User: The target is a nucleotidyltransferase domain-containing protein from Azospirillaceae.

Target sequence: MSWAPDHLPPVTVAARARRREAVVASLREALAHRRPAGVREVVLFGSWARGTFDGRSDIDLLVVTDDDGIAFDVRGLPDAERIDAVVIPAARLAGFLANGHTFYRTAVADGVRIYPSAPHLRGPV

Starting nanobody, numbered sequentially: QVQLQESGGGLVQPGGSLRLSCAASGSISSKNFMGWYRQPPGKQREWVATIINPDMILYADSVKGRFAISRDNAKNTVYLQMNDLKPEDTAVYYCNAINLDTSSWGQGTQVTVSS

The two are predicted to dock like this:
């Protein structure tokens, strides 16, 4: 059956969940240590965020920056060879979200923030 | 379709505070992104803040550290706490709700910061 079955076997679901937790934890720790300059947030999205990845799936990261031209270097991060980073300034992301850009809306809707681990400034509630 | 109504605007002195509310009616979920935009007199509408979820919040540089966006899903309400207000914060503030297919906008609430 090539079209989307609704269920995976329970053992496969559990194994993916454990692998996802391990990868997310490793990335969170590495990014918290690195504190990449000019990077506001890093968000895991795509199949790894949803838990639907397979052995060929890239680890998709949305890297939200202060400004244009801020680089994000994946070297030295856990699983770096599988990382696909999309780098975008915060103001540009907000504009794409407001203007109906399907890619960015989908990415943030399923996204899991992995950096920072503590809020920088959220202000009083 | 979501209907949005802003409230809490008014006249305030520089250095003062206001809390804007955006009440949503209709079918809205925690998966909708909520945001605030403002239109200063004679200028184009500009982005202020977006809340995607409690852990993913974005602010424009001009308000970072002074404004705080928050969301109460039980009340279908989004808030903008505005502290240390400046004359350049004077604008009509618009609430915005975004899902994958559509954007909804409120009618706006006037904020005036003047001595």
């Amino acid at each position: 059956m090539s079209w989307a079955p609704d269920h995976l076997p329970p053992v496969t679901v559990a194994a993916r969940a454990r692998r996802r937790e391990a990868v997310v934890a490793s990335l969170r720790e590495a990014l918290a240590h690195r504190r990449p300059a000019g990077v506001r947030e890093v968000v895991l999205f795509g199949s790894w965020a949803r838990g639907t990845f397979d052995g060929r799936s890239d680890i998709d990261l949305l890297v939200v920056t202060d400004d244009d031209g801020i680089a994000f270097d994946v070297r030295g991060l856990p699983d770096a060879e599988r990382i696909d980073a999309v780098v975008i300034p915060a103001a540009r992301l907000a504009g794409f979200l407001a203007n109906g850009h399907t890619f960015y809306r989908t990415a943030v809707a399923d996204g899991v923030r992995i950096y920072p681990s503590a809020p920088h400034l959220r202000g009083p509630v | 379709q979501v209907q949005l109504q802003e409230s809490g605007g008014g006249l305030v002195q520089p250095g003062g505070s206001l809390r804007l509310s955006c009440a949503a009616s209709g079918s809205i979920s925690s998966k909708n992104f909520m945001g605030w935009y403002r239109q200063p007199p004679g200028k184009q509408r500009e982005w202020v803040a977006t809340i995607i979820n409690p852990d993913m919040i974005l602010y424009a540089d001009s308000v970072k550290g002074r404004f705080a966006i928050s969301r109460d899903n039980a009340k279908n309400t989004v808030y903008l706490q505005m502290n240390d207000l400046k004359p350049e914060d004077t604008a009509v503030y618009y609430c915005n709700a975004i899902n994958l297919d559509t954007s909804s906008w409120g009618q706006g609430t006037q904020v005036t910061v003047s001595s």

Advisor: All structures and outcomes here come from a prediction model, and real binding may differ.

User: In the first round, what does Ile52→Gly/Leu58→Phe/Ile98→Met do to the nanobody?

Advisor: It greatly underperforms the starting design in silico, with no reliable pose. Originally, Ile52 in CDR2 rests on the target's Val108, Leu58 on its Leu93, and Ile98 in CDR3 on its Leu97, Ala98 and Arg105. Removing one hydrophobic side chain and reshaping two others may spoil that fit. The starting design remains the template.

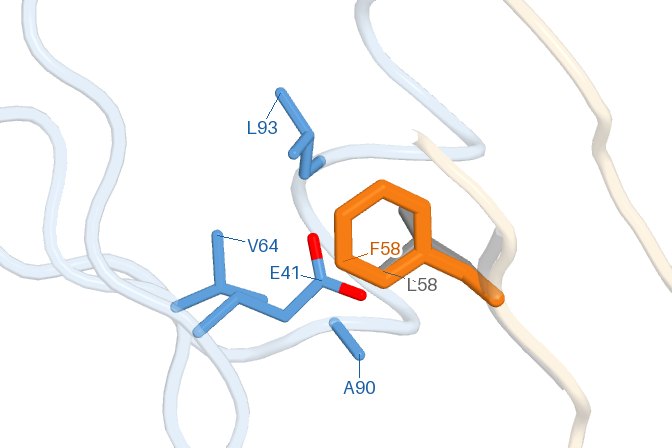
Leu58→Phe, overlaid on the starting pose near the target's Val64, Ala90 and Leu93, with the old side chain gray, the new one orange and target residues blue. Here and below, any dashes link polar atoms that lie close in one sampled model; the text goes by what most predictions agree on, which may be fewer bonds.

User: What about Asn53→Thr/Ile98→Asp?

Advisor: The pair is predicted to be strongly deleterious, again without a dependable pose. Asn53 has no stable contact to lose. Asp98 would put a charge against the target's nonpolar Leu97 and Ala98, a plausible cost even with its Arg105 nearby.

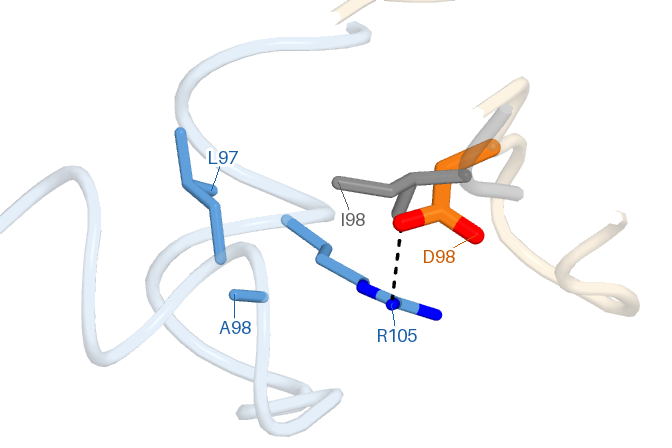
Ile98→Asp beside the target's Leu97, Ala98 and Arg105.

User: And Phe33→Ala/Pro54→Glu/Ile98→Val?

Advisor: This outperforms the template by a wide margin in silico and replaces it. In CDR1, Phe33 covered the target's Leu97, Arg105, Val108 and Ala109, while Ala33 keeps only Leu97. Glu54 forms a salt bridge to the target's Arg122, where proline had no steady partner, and Val98 sits on its Ala98 and Gly100. The binder's Tyr37 and Asn96 now reach that alanine too. Smaller side chains may let the helix settle closer, though the three changes share the credit.

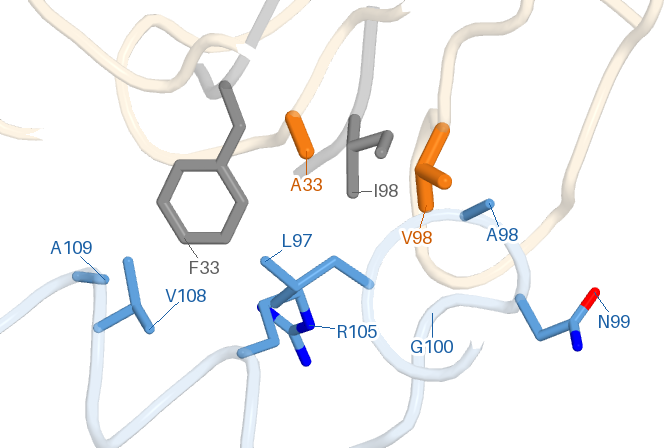
Ile98→Val and Phe33→Ala with the target's Leu97, Ala98, Gly100, Arg105 and Val108.

User: How does Asn99→Ser/Asp101→Ser fare in CDR3?

Advisor: It underperforms in silico, so the template stands. Ser99 gains a backbone hydrogen bond to the target's Arg105, but Ser101 gives up the aspartate's salt bridge to it. The binder's Tyr37 and Asn96 also lose their packing on the target's Ala98. It is unclear which loss matters.

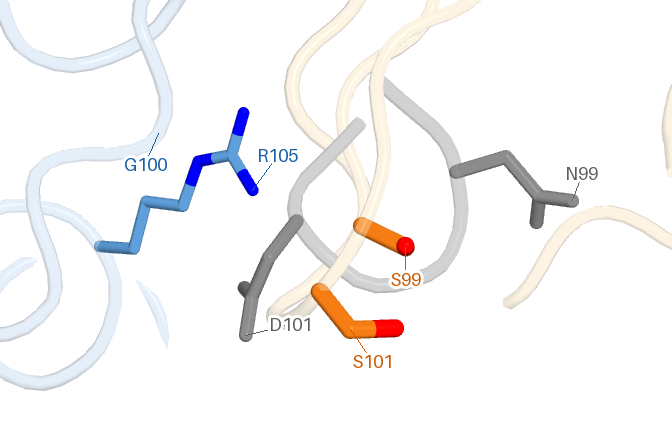
Asp101→Ser and Asn99→Ser near the target's Gly100 and Arg105.

User: What follows from Glu54→Trp/Met56→Leu/Asn96→Phe?

Advisor: The prediction is deleterious. Leu56 keeps methionine's contacts with the target's Val43 and Val108 and adds its Glu41. However, Trp54 finds no lasting partner in place of the salt bridge, and Phe96 lies against the target's Ala98 without asparagine's hydrogen bond to its backbone. The lost polar contacts may outweigh the added hydrophobic surface.

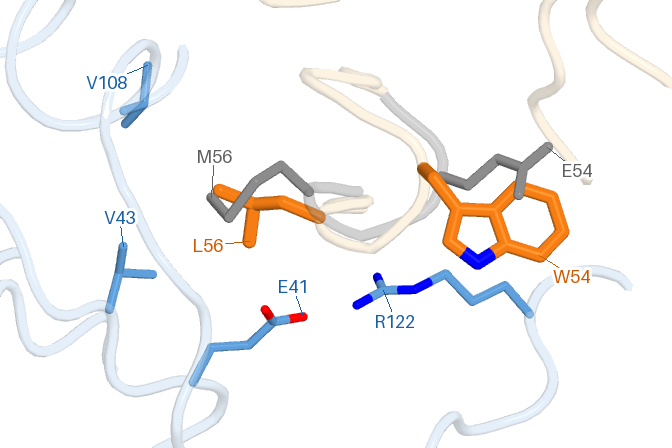
Met56→Leu and Glu54→Trp with the target's Glu41, Val43, Val108 and Arg122.

User: What happens with Asn32→Lys/Leu58→Arg?

Advisor: The variant underperforms badly in silico and cannot be placed with confidence. Asn32 only grazed the target's Arg105, so lysine could bring like charges together. Arg58 replaces a leucine packed against the target's Leu93, where a long, charged side chain probably fits poorly.

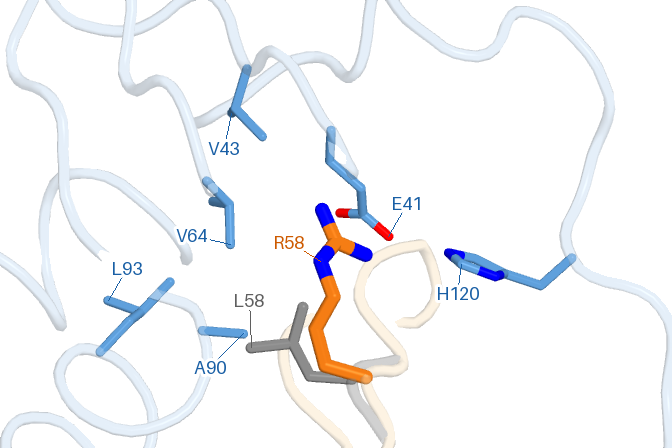
Leu58→Arg, overlaid on the template's pose near the target's Glu41, Val64, Ala90 and Leu93.

User: How about Thr50→Ser/Asp55→Leu/Tyr59→Glu?

Advisor: These CDR2 changes are predicted to be highly deleterious. Thr50 and Asp55 touched the target only lightly, as do their replacements, and Glu59 retains the backbone hydrogen bond to its Arg40. Those contacts explain little, but the pose shifts, and the binder's Lys31, Tyr37 and Leu58 lose packing on the target's Ala109, Ala98 and Leu93, respectively.

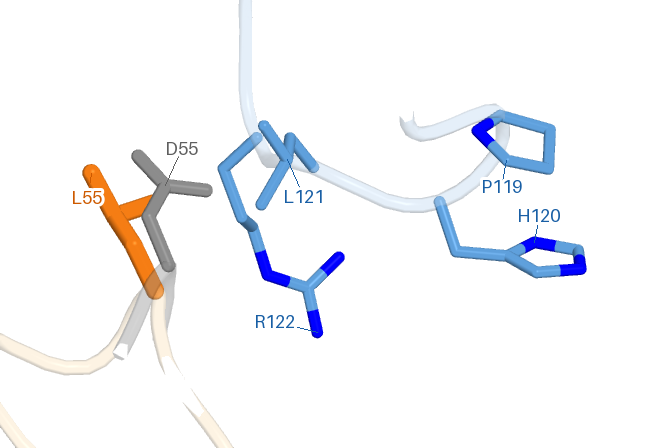
Asp55→Leu beside the target's Pro119, His120, Leu121 and Arg122.

User: What is expected of Ile57→Phe/Asn96→Ser/Ser103→Tyr?

Advisor: A strongly deleterious effect, with no credible pose. Ile57 lay against the target's His120, while Asn96 and Ser103 both hydrogen-bonded to the backbone of its Ala98. Shortening one partner and enlarging the other may disturb both bonds at once, though Phe57 could also contribute.

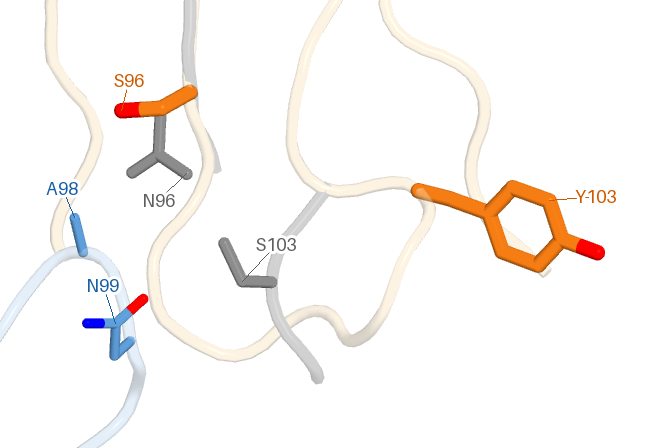
Ser103→Tyr and Asn96→Ser, overlaid on the template's pose by the target's Ala98 and Asn99.

User: And two arginines, Lys31→Arg/Ile52→Arg?

Advisor: They underperform the template in silico. Both keep the old packing, on the target's Ala109 and Val108 respectively, and add hydrogen bonds to its backbone, with Arg52 also reaching Gly111. Meanwhile the binder's Val98 moves off the target's Ala98 and Gly100 onto Leu97 and Arg105. The new bonds may not repay the cost of stripping water from charged groups.

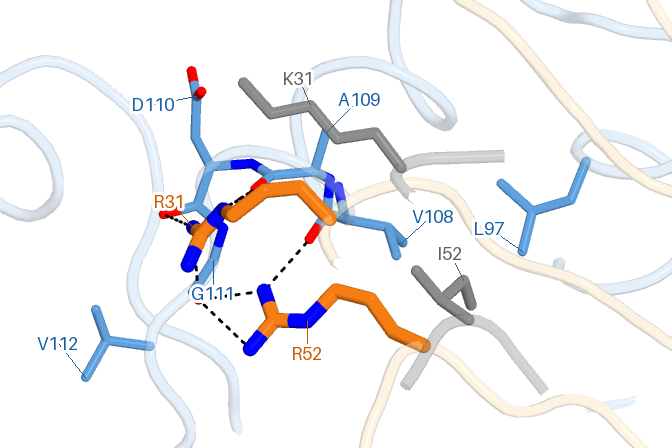
Ile52→Arg and Lys31→Arg with the target's Val108, Ala109 and Gly111.

User: What does Ile57→Leu/Asp101→Ser do?

Advisor: It is predicted to be beneficial and becomes the template. Leu57 leaves the target's His120 and just brushes its Glu41, and Ser101 drops the salt bridge to its Arg105, which is apparently dispensable. The gain may come from a shifted pose, in which the binder's Asn32 meets the target's Ala109, Asn53 hydrogen-bonds to the backbone of its Val108, and Met56 reaches its Glu41.

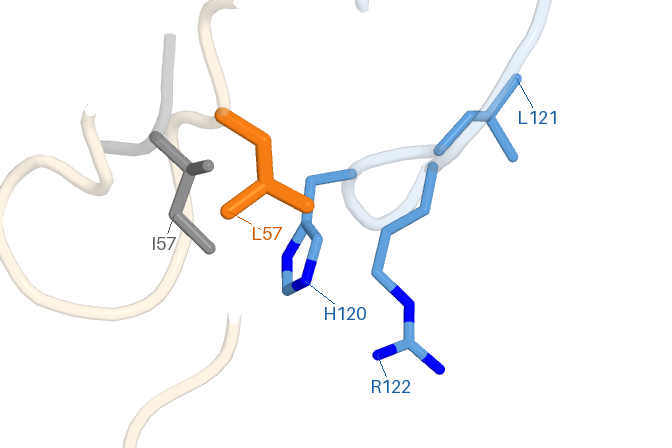
Ile57→Leu near the target's His120, Leu121 and Arg122.

User: How does Thr50→Trp/Asn53→Asp compare?

Advisor: It underperforms severely in silico, and the pose is uncertain. Thr50 skims the target's Ala94, perhaps leaving too little room for tryptophan. Asp53 would face the backbone of the target's Val108 without asparagine's ability to donate a hydrogen bond.

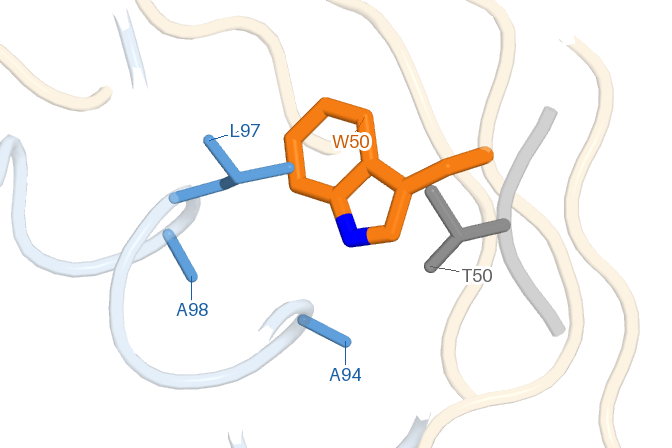
Thr50→Trp beside the target's Ala94, Leu97 and Ala98.

User: What about Leu58→Val/Leu100→Glu?

Advisor: This is predicted to be very deleterious, with no trustworthy pose. Leu58 now rests on the target's Val64 and Ala90, which valine may be too short to reach. Leu100 covers its Arg105, Thr106 and Ala109, and glutamate would make that contact much less hydrophobic.

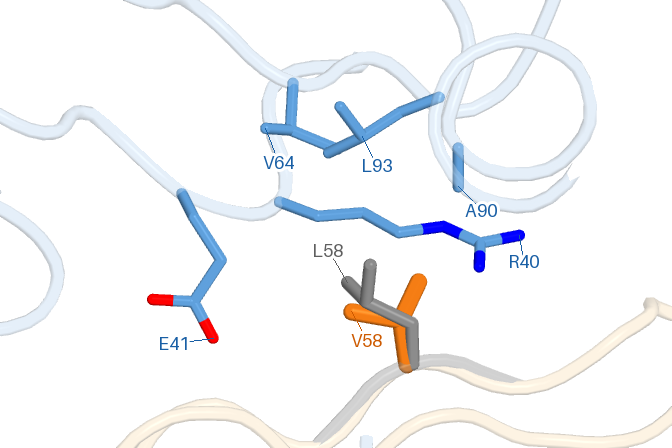
Leu58→Val with the target's Arg40, Val64, Ala90 and Leu93.

User: And Lys31→Phe/Asn53→Lys?

Advisor: The pair outperforms the template in silico and is carried forward. Position 31 has no steady contact before or after. Where Asn53 bonded only to the target's Val108, Lys53 hydrogen-bonds to the backbone of Val108, Ala109 and Gly111 and packs on Ala109. An amine suits the exposed carbonyls at a helix end, so lysine is the likelier contributor, although it is not tested alone.

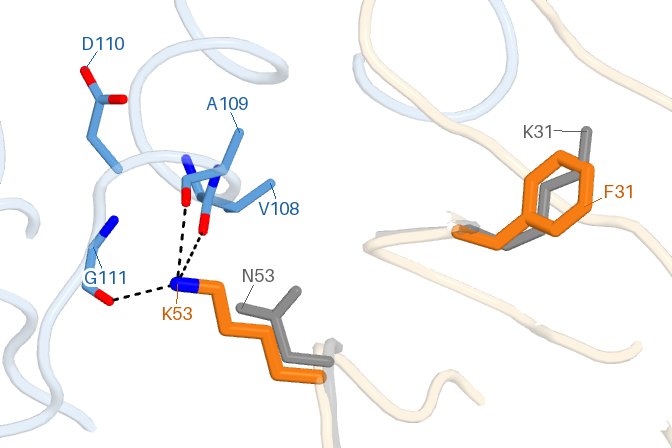
Asn53→Lys and Lys31→Phe with the target's Val108, Ala109 and Gly111.

User: What comes of Met56→Asn/Leu58→Met/Ser101→Tyr?

Advisor: It underperforms by a large margin in silico. Asn56 trades packing on the target's Glu41 and Val43 for a hydrogen bond to Glu41, and Met58 touches its Leu93 instead of Val64 and Ala90. Tyr101, like serine, hardly meets the target. Poorer hydrophobic packing may be responsible, along with Lys53 losing its bond to the target's Val108.

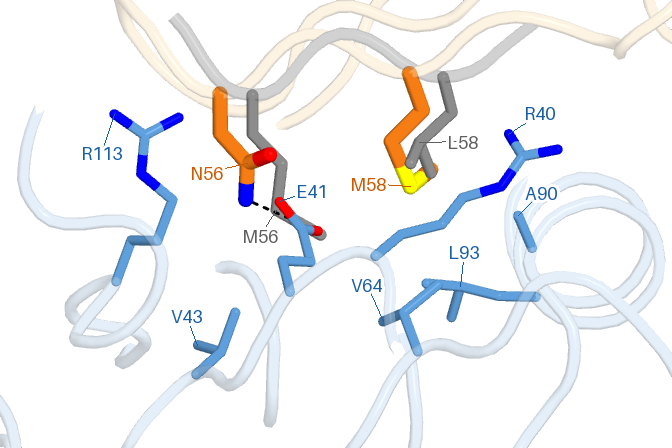
Leu58→Met and Met56→Asn near the target's Glu41, Val43, Val64, Ala90 and Leu93.

User: How about Asn32→Arg/Asp55→Gly/Leu100→Ile?

Advisor: A large deleterious effect is predicted. Arg32 keeps asparagine's contact with the target's Ala109, but Gly55 loses the salt bridge and backbone hydrogen bond that Asp55 now makes with its Arg113. Ile100 only grazes the helix that leucine packed against, and Lys53 loses some of its contacts there. Several anchors seem to loosen together.

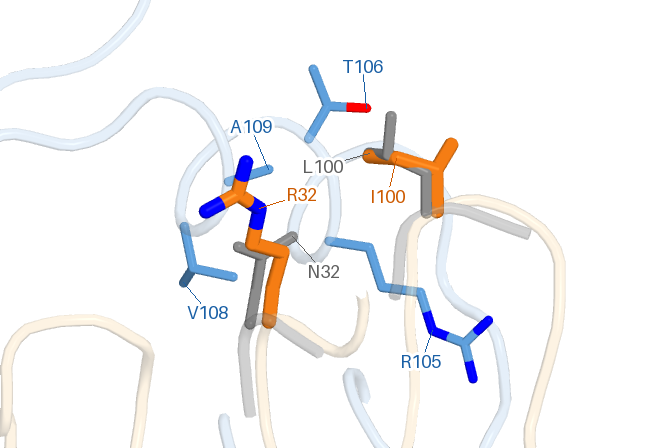
Leu100→Ile and Asn32→Arg with the target's Arg105, Thr106 and Ala109.

User: What does Leu100→Tyr/Ser103→Met give?

Advisor: It is predicted to be neutral, and the template is kept. Tyr100 still packs on the target's Thr106 and Ala109 and hydrogen-bonds to its Asp110. Met103 exchanges serine's bond to the target's Ala98 backbone for packing on its Asn99. Lys53 loses its bond to the target's Val108, and gains and losses appear to balance.

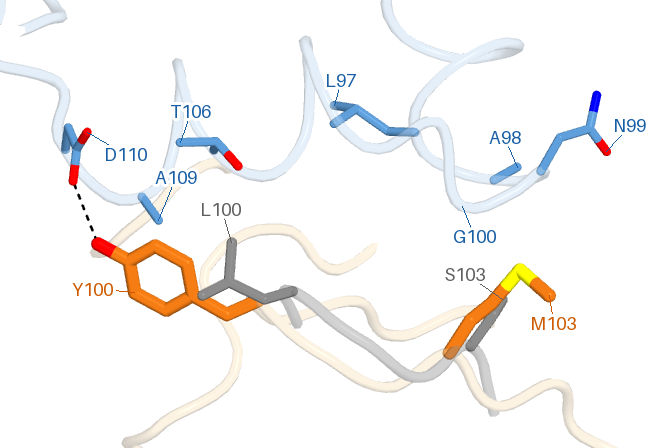
Leu100→Tyr and Ser103→Met near the target's Ala98, Asn99, Thr106, Ala109 and Asp110.

User: And Asp55→Pro/Leu57→Phe?

Advisor: In silico, this greatly underperforms. Phe57 reaches the target's Arg122 and Gly123, where leucine made little contact, but Pro55 loses both the salt bridge and the backbone bond to its Arg113. Proline may also distort CDR2, since Ile52 slips off the target's Leu97 and Lys53 loses contacts with its Val108 and Ala109.

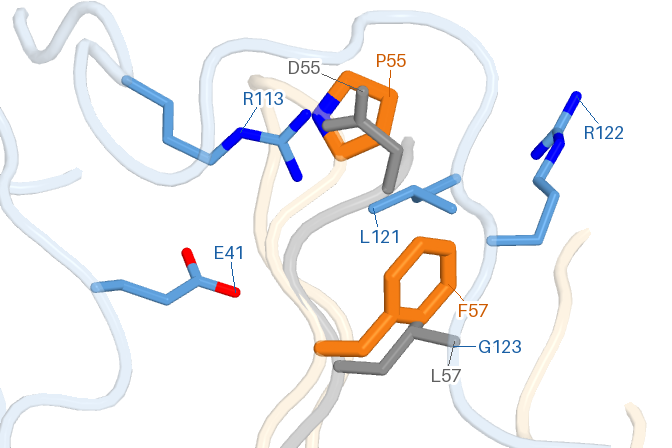
Leu57→Phe and Asp55→Pro with the target's Arg113, Arg122 and Gly123.

User: How does Tyr59→Gly/Ser101→Asn/Ser103→Trp fare?

Advisor: It is predicted to be beneficial and becomes the template. Gly59 preserves the bond to the target's Arg40, which needs only backbone, and Asn101 stays as peripheral as serine. Trp103 gives up the hydrogen bond to the target's Ala98 but spreads over its Asn99, Gly100 and Arg105. The framework's Lys64 and Phe67 also engage the target's terminal Val125, possibly using room freed by the tyrosine. Either gain could explain the result.

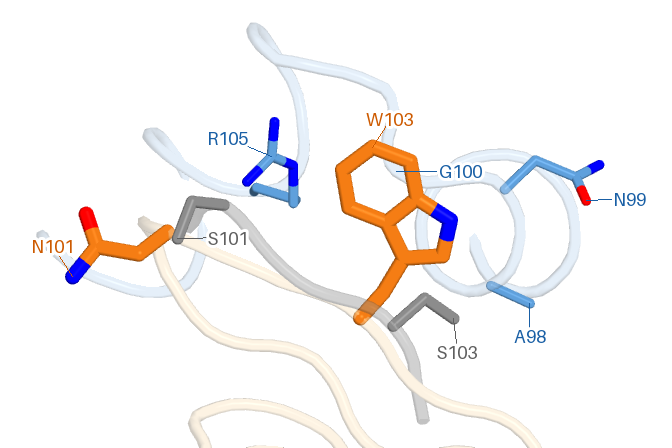
Ser103→Trp and Ser101→Asn beside the target's Ala98, Asn99, Gly100 and Arg105.

User: Which design is best overall?

Advisor: This last template, which far outperforms the start in silico and has a confidently predicted interface. It carries Lys31→Phe/Phe33→Ala/Asn53→Lys/Pro54→Glu/Ile57→Leu/Tyr59→Gly/Ile98→Val/Asp101→Asn/Ser103→Trp.

Final sequence: QVQLQESGGGLVQPGGSLRLSCAASGSISSFNAMGWYRQPPGKQREWVATIIKEDMLLGADSVKGRFAISRDNAKNTVYLQMNDLKPEDTAVYYCNAVNLNTWSWGQGTQVTVSS

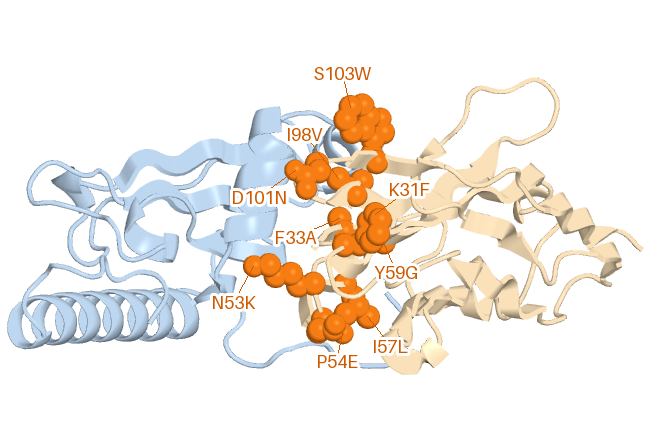
The final complex, with the target pale blue, the binder pale orange and side chains that differ from the start shown as orange spheres.

User: What does this target want from a binder?

Advisor: The predictions favor closely fitted hydrophobic packing with polar anchors around it, though the changes come in groups, so individual preferences are inferences.

The target's helix from Ala90 to Ala98 takes the framework's Trp47, Tyr37 and Trp105, with Asn96 bonding to its backbone. Compact Ala33 and Val98 are favored nearby. Its helix from Arg105 to Ala109 takes Ile52 and a leucine or tyrosine at binder position 100, with Trp103 against Arg105 and Lys53 donating hydrogen bonds at the helix end. On the target's strands, Met56 covers Val43 and Leu58 covers Val64, while Asp55 pairs with Arg113 and the framework's Asp61 with Arg40. Binder position 59 contributes through its backbone, and position 101 needs no charge.

The predictions disfavor variants that replace Leu58, Asp55, Ile52, Met56 or Asn96, as well as those with bulk at binder position 50, a positive charge at 32, phenylalanine at 57, or an acid at 53, 98 or 100. Extra hydrogen bonds alone do not ensure better predicted binding.